# Mutating a nanobody against a bacterial plasmid stabilization protein

The starting design was a nanobody that sat against a helical surface of its target, a bacterial plasmid stabilization system protein.

Target sequence: MKIEYHPAIEDELRQIIKYYKESSAGLGTEFLNEFERQVLKIADNPRRWVAVKGTIRRSLMRRFPYVIYFRLVNDETLRVTVVKHQRRHPKKGVNRR

Starting design: EVQLVESGGGLVQPGGSLTLSCAASGFILSLRPRAWYRQAPGKKRELVAGIDSDGDTKYMDSVKGRFTISRDNAKNSVYLQMNSLRAEDTAVYYCARSNRLSDDLSDVDHWGQGTLVTVSS

Folding the sequences together gives this model.
Amino acid sequence: MKIEYHPAIEDELRQIIKYYKESSAGLGTEFLNEFERQVLKIADNPRRWVAVKGTIRRSLMRRFPYVIYFRLVNDETLRVTVVKHQRRHPKKGVNRR
Amino acid sequence: EVQLVESGGGLVQPGGSLTLSCAASGFILSLRPRAWYRQAPGKKRELVAGIDSDGDTKYMDSVKGRFTISRDNAKNSVYLQMNSLRAEDTAVYYCARSNRLSDDLSDVDHWGQGTLVTVSS
């Protein structure tokens, strides 16, 4: 499974990492590790998560209150479109492809 | 899976130049520090140059002014421009992704396979 990222993901992750670094020196790195782990889990069986809007699917991270939105571009390619706090910014990134 | 692939090593004369490249496959390499390490025969692997997620660079003292690390986030690649090469720069150079830029090798979570640079007359 090939993994693609919407261009906005880097900035979203950078902001999240900065937030957690202010809380604890190692917490930003822990967030990135969990994000990468979750994306690999999604890529292993992406249809395990039900579609929530059109072809967009949603996966909750376990250790952090963040949600990853993604879609299957085709049977070989997964595209991550949004990473955001599960209770904040409900409209953020909803129209991303 | 994150993979790091180095290229650009070879044989060069003292005073010469080489550009090392490190292409990455995977999805978060621009958000973690990237670095070049080197290991000469019989010596410890040492940090040569690094660039963090904010673009701040770090160099070992013996390469400052001669080597320049850079990155291209669109290609998930980092480069090491090596100028004014000396015999003591002969080593295997490794591309790395790390949690922080340090001489503590346990901070590196992915290593490339290495590319040999030989500086010899």
């Amino acid at each position: 499974m090939k993994i693609e990222y919407h261009p906005a993901i880097e900035d979203e992750l950078r902001q999240i990492i900065k937030y957690y670094k202010e809380s604890s020196a190692g917490l930003g790195t822990e967030f990135l590790n969990e994000f990468e782990r979750q994306v690999l889990k999604i890529a292993d069986n992406p249809r395990r998560w039900v579609a929530v809007k059109g072809t967009i699917r949603r996966s909750l991270m376990r250790r952090f209150p963040y949600v990853i939105y993604f879609r299957l571009v085709n049977d070989e390619t997964l595209r991550v479109t949004v990473v955001k706090h599960q209770r904040r910014h409900p409209k953020k990134g909803v129209n991303r492809r | 899976e994150v993979q790091l692939v180095e290229s650009g090593g070879g044989l060069v004369q003292p005073g010469g130049s080489l550009t090392l490249s490190c292409a990455a496959s995977g999805f978060i390499l621009s958000l973690r520090p990237r670095a070049w390490y080197r290991q000469a025969p019989g010596k410890k692997r040492e940090l040569v140059a690094g660039i963090d997620s904010d673009g701040d660079t770090k160099y070992m003292d013996s390469v400052k002014g001669r080597f320049t690390i850079s990155r291209d986030n669109a290609k998930n690649s980092v480069y090491l421009q090596m100028n004014s090469l000396r015999a003591e720069d002969t080593a295997v150079y490794y591309c790395a992704r790390s949690n922080r830029l340090s001489d503590d090798l346990s901070d590196v979570d992915h290593w490339g396979q290495g590319t040999l640079v030989t500086v010899s007359s």

Residues were numbered sequentially along each chain, without an antibody scheme. CDR1 made most of the contacts, placing Leu31 against target Leu13, Ile17 and Leu32. Binder Arg32 and, from CDR3, Arg97 both formed salt bridges with target Glu36. All structures and binding outcomes were computed from modelled interfaces rather than measured. Each trial mutated the best design so far, termed the template.

## I28L and L31Y

In CDR1, Ile28 grazed target Leu13 and Glu36, while Leu31 lay against target Glu10, Leu13, Arg14, Ile17 and Leu32. The predicted outcome of mutating both was a loss of engagement. No reliable pose emerged, although tyrosine may have been too bulky for the leucine's site.

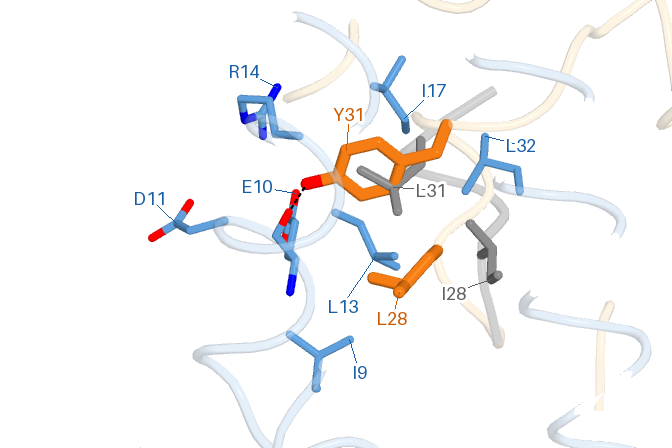
I28L and L31Y near target Leu13 and Ile17, with old side chains gray, new ones orange and target residues blue. Only one of the repeated predictions is pictured each time, with dashes for its possible hydrogen bonds; the discussion ignores those that don't recur across predictions.

## L31H and N99S

Histidine replaced the same leucine, and serine replaced CDR3 Asn99, which touched target Thr29. In this variant, predicted recognition was poorer. Its placement was uncertain, but a polar ring plausibly suited the hydrophobic patch less well.

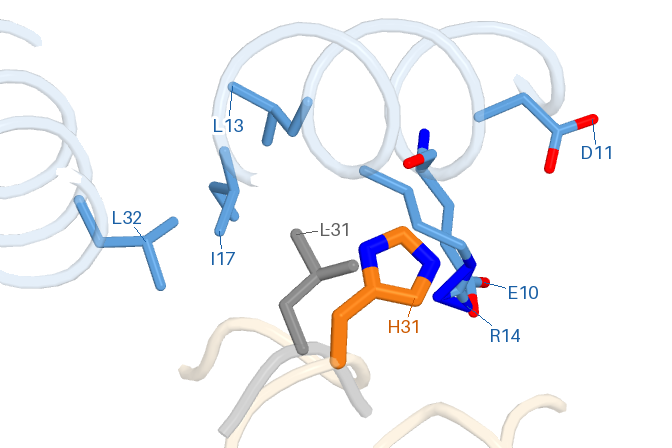
L31H laid onto the template's pose, near target Leu13, Ile17 and Leu32.

## L31F and R32Y

Binder Leu31 was mutated together with Arg32, which touched target Leu32, hydrogen-bonded to Asn33 and paired with Glu36. Against the template, computed binding was judged worse. No dependable contacts were available, but phenylalanine remained hydrophobic, suggesting that its shape or the lost arginine charge mattered.

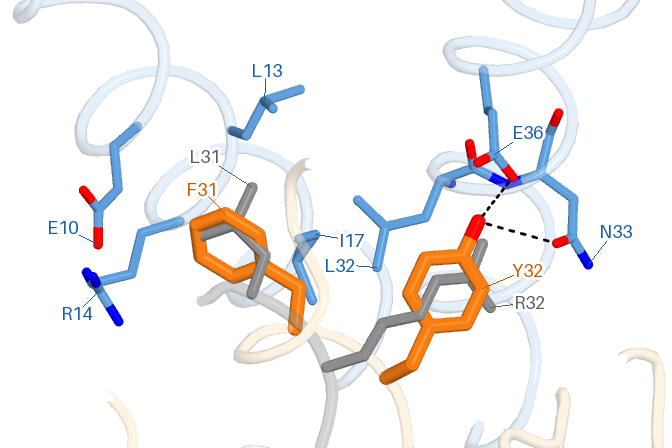
L31F and R32Y near target Leu13, Leu32, Asn33 and Glu36.

## R97Y and N99S

In CDR3, Arg97 paired with target Glu36 and Asn99 rested on target Thr29. The double mutant was predicted to underperform the template. Its pose was unresolved, though removal of a salt bridge offered a likely explanation.

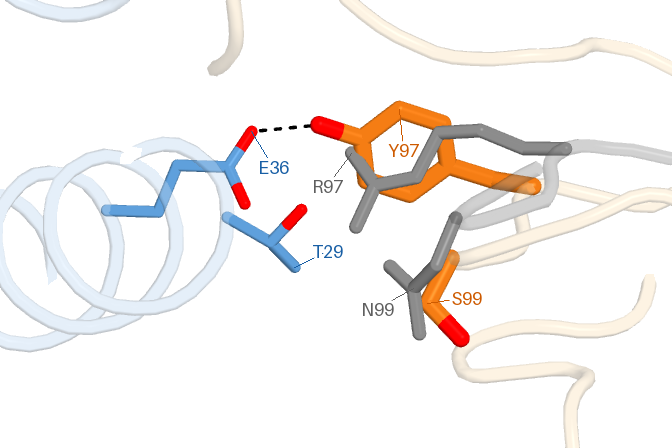
R97Y and N99S near target Thr29 and Glu36.

## F27N and R32N

Asparagines replaced CDR1 Phe27 and Arg32, which met target Glu36 through packing and charge, respectively. The modelled result was a loss of engagement. The variant could not be placed reliably; short, neutral amides probably reproduced neither interaction.

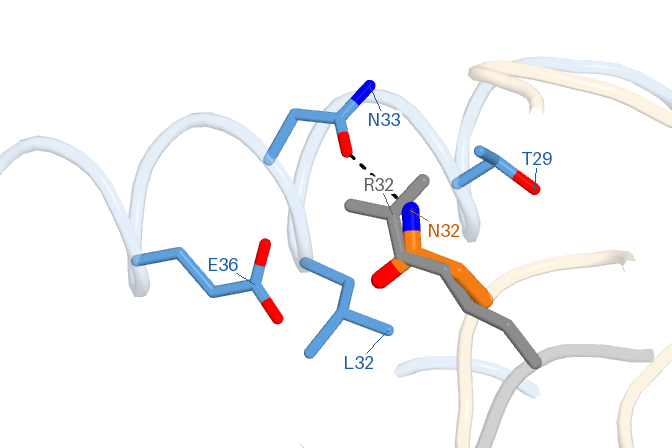
R32N near target Leu32, Asn33 and Glu36.

## F27T and R32S

The same two neighbours of target Glu36 received small hydroxyl side chains. Predicted recognition was poorer here too, again without a settled pose. Reach or charge seemed to matter, although neither position had been tested alone.

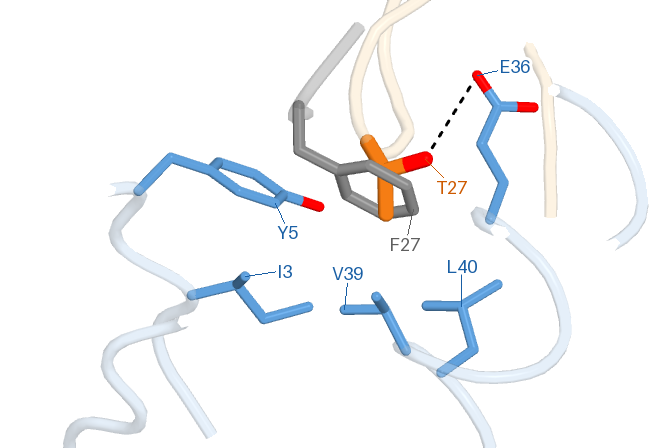
F27T near target Tyr5, Glu36 and Leu40.

## I28N and S53D

Binder Ile28 lightly touched target Leu13 and Glu36, and CDR2 Ser53 brushed target Arg14 and Lys21. Compared with the template, the mutant's computed binding was about equivalent, and it was not adopted.

The pose shifted: Asp53 formed a salt bridge with target Arg14, while Asn28 held no steady contact. Binder Phe27, Leu29 and Ser30 gained contacts with target Phe35, Tyr5 and Arg14, respectively. Gains and costs may have cancelled.

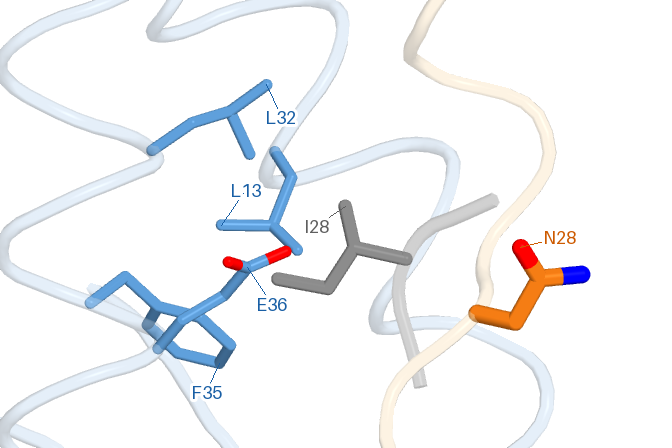
I28N near target Leu13, Phe35 and Glu36.

## P33K and D103N

Neither CDR1 Pro33 nor CDR3 Asp103 touched the target consistently. The variant was predicted to outperform the template by a wide margin, and both mutations were carried forward.

The new residues also lacked steady contacts, but binder Phe27 now packed against target Leu13, Leu32 and Phe35. Removing proline may have let CDR1 resettle, or the more positive charge may have suited nearby target glutamates. The contacts established neither explanation.

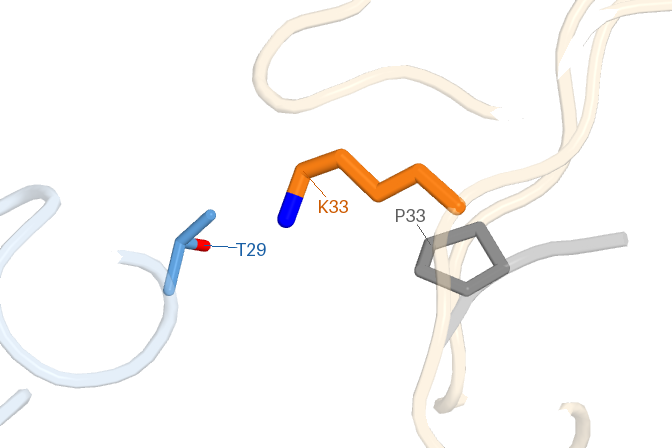
P33K shown with target Thr29.

## G26R and N99L

In the new template, CDR1 Gly26 had no stable contact, while Asn99 touched target Thr29 and hydrogen-bonded to target Asn33. The predicted outcome of these mutations was a large loss of engagement. Leucine could not supply a side-chain hydrogen bond, but without a trustworthy pose the cause remained open.

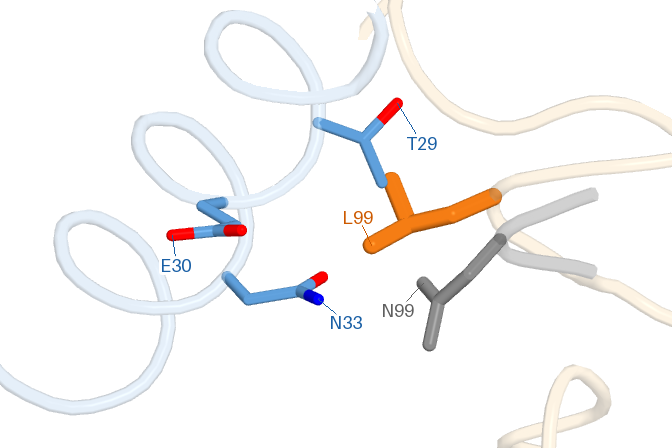
N99L laid onto the template's pose, near target Thr29, Glu30 and Asn33.

## G26R and R34T

G26R was next paired with a mutation of CDR1 Arg34, which likewise lacked a steady target contact. Predicted recognition was far better, and this variant became the template.

Arg26 hydrogen-bonded to the backbone of target Met1 and lay against target Ile3 and Leu40; Thr34 made no lasting contact. Binder Val2 reached target Glu36, and binder Ser30 and Ser53 gained backbone hydrogen bonds to target Arg14, while binder Phe27 left target Tyr5, Leu13 and Leu32. Arginine's aliphatic stem and polar tip plausibly suited a hydrophobic patch beside exposed backbone. The contrast with the preceding trial implied that the partner mutation also mattered.

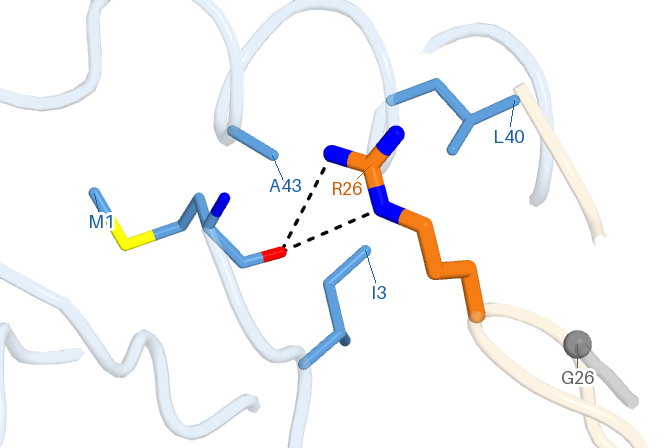
G26R near target Met1, Ile3 and Leu40.

## R26G and D109S

Binder Arg26, which reached target Met1, Ile3 and Leu40, reverted to glycine, and CDR3 Asp109, without steady contacts, became serine. Computed binding was judged worse than the template's. Gly26 only skimmed the target, Ser109 made no stable contact, and binder Val2 lost target Glu36. This supported a contribution from Arg26 without isolating it.

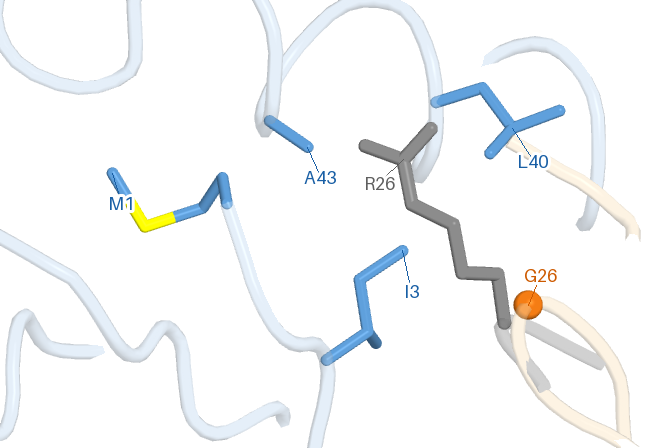
R26G near target Met1, Ile3 and Leu40.

## R26V and L31Y

This trial replaced binder Arg26, beside the target's N-terminus, and Leu31, seated on target Glu10, Leu13, Arg14 and Leu32. The pair fell far below the template in predicted binding.

Val26 touched target Glu36, Val39 and Leu40 and made a backbone hydrogen bond to target Tyr5. Tyr31 occupied the leucine's site and bonded to the backbone of target Glu10. However, the bond to target Met1 disappeared, as did that between binder Ser30 and target Arg14, suggesting that the new contacts came at the expense of the loop's fit.

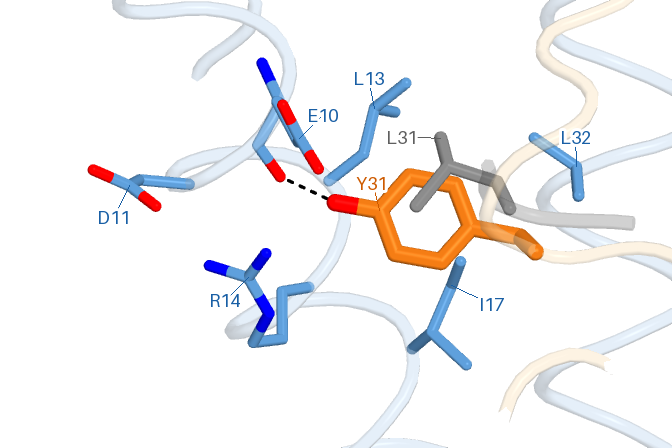
L31Y near target Glu10, Leu13 and Arg14.

## S53E and R97T

Binder Ser53 made a backbone hydrogen bond to target Arg14, and Arg97 paired with target Glu36. Mutating both brought a large predicted loss of engagement. Glu53 merely brushed target Arg14 and Lys21, and Thr97 held no contact. The lost salt bridge, with no new one to compensate, probably contributed.

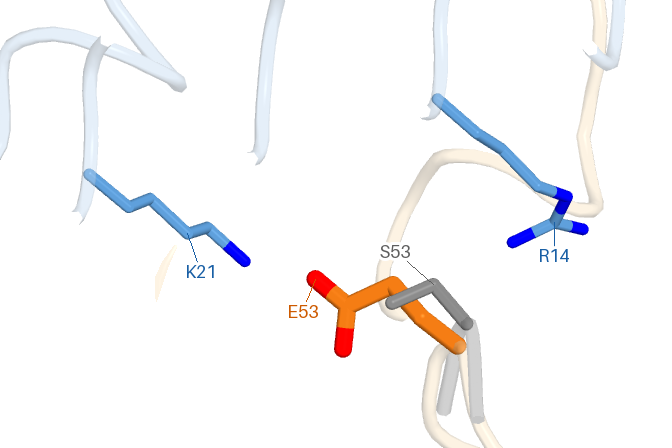
S53E near target Arg14 and Lys21.

## L31T and R97I

Beta-branched residues replaced binder Leu31, on the patch around target Leu13, and Arg97, the partner of target Glu36. In this variant, modelled recognition was far poorer. No clear pose was obtained, but reduced packing and lost charge were both plausible causes.

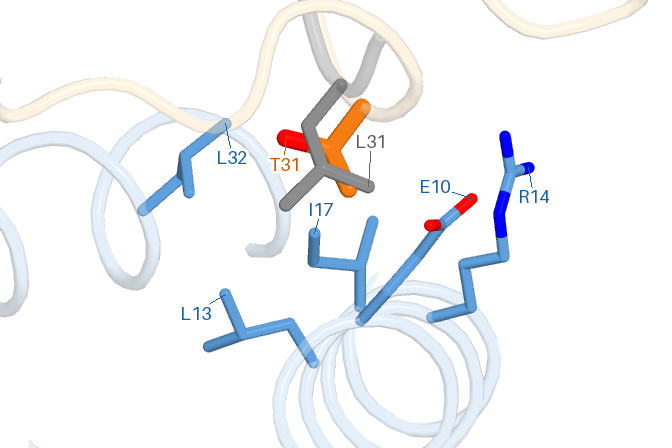
L31T near target Leu13, Ile17 and Leu32.

## R26P and L31N

These mutations removed the binder side chains lying on target Ile3 and Leu40 and on target Leu13 and Leu32. Against the template, computed binding was judged far worse. Pro26 kept target Ile3 and made a backbone bond to Tyr5, but lost Met1 and Leu40. Asn31 bonded to the backbone of target Glu10 but left Leu13 and Leu32. Polar contacts apparently did not repay the lost packing.

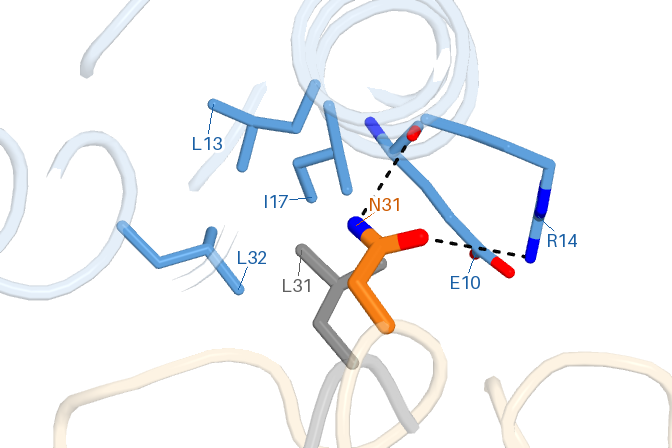
L31N near target Glu10, Arg14 and Ile17.

## R32Y and R97Y

Both binder arginines that paired with target Glu36 became tyrosines. The variant was predicted to underperform the template severely. Both tyrosines hydrogen-bonded to Glu36, and Tyr32 still touched target Leu32 but lacked the bond to target Asn33. Neutral donors thus appeared to be poor substitutes for positive charge.

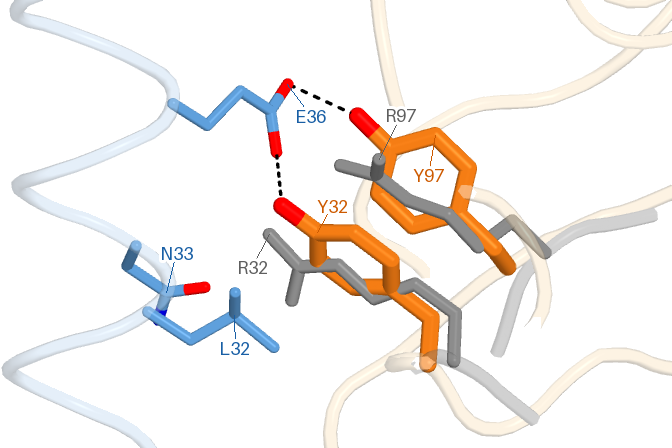
R32Y and R97Y near target Leu32, Asn33 and Glu36.

## S30F and R32G

Binder Ser30 hydrogen-bonded to target Glu10 and Arg14, while Arg32 engaged target Leu32, Asn33 and Glu36. The computed outcome of replacing them was a large loss of engagement. The pose was indeterminate, but the missing hydroxyl and arginine side chain were likely costs.

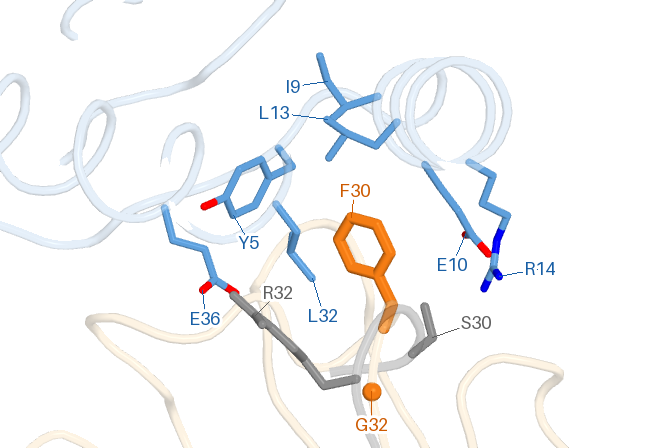
S30F and R32G near target Glu10, Arg14, Leu32 and Glu36.

## The final design and the target's preferences

The best design carried G26R, P33K, R34T and D103N. Its interface was modelled with confidence, and its predicted binding far exceeded that of the starting design.

Final design: EVQLVESGGGLVQPGGSLTLSCAASRFILSLRKTAWYRQAPGKKRELVAGIDSDGDTKYMDSVKGRFTISRDNAKNSVYLQMNSLRAEDTAVYYCARSNRLSNDLSDVDHWGQGTLVTVSS

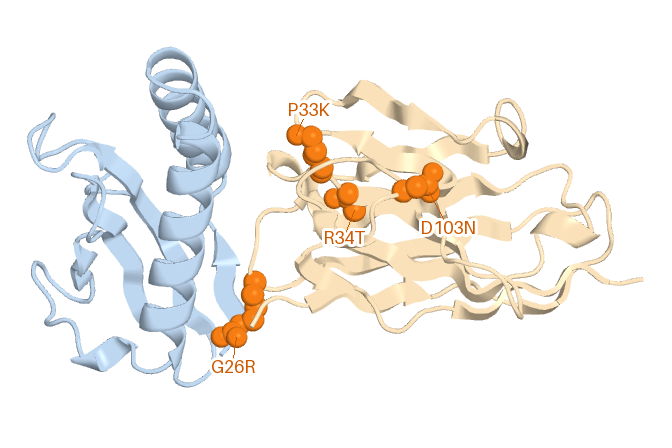
The final complex, with the target pale blue, the binder pale orange and side chains differing from the start as orange spheres.

The predictions favored arginines at binder positions 32 and 97 around target Glu36, leucine at 31 against target Leu13 and Leu32, and arginine at 26 reaching target Met1, Ile3 and Leu40. They also favored keeping a small hydrogen-bonding residue at 30, beside target Glu10. Binder Lys33, Thr34 and Asn103 accompanied the gains without steady contacts of their own.

The changes to avoid, according to the predictions, were aromatic or polar residues at binder position 31, neutral residues at 32 or 97, and short side chains at 26. Because mutations always came in pairs, each positional preference remained an inference.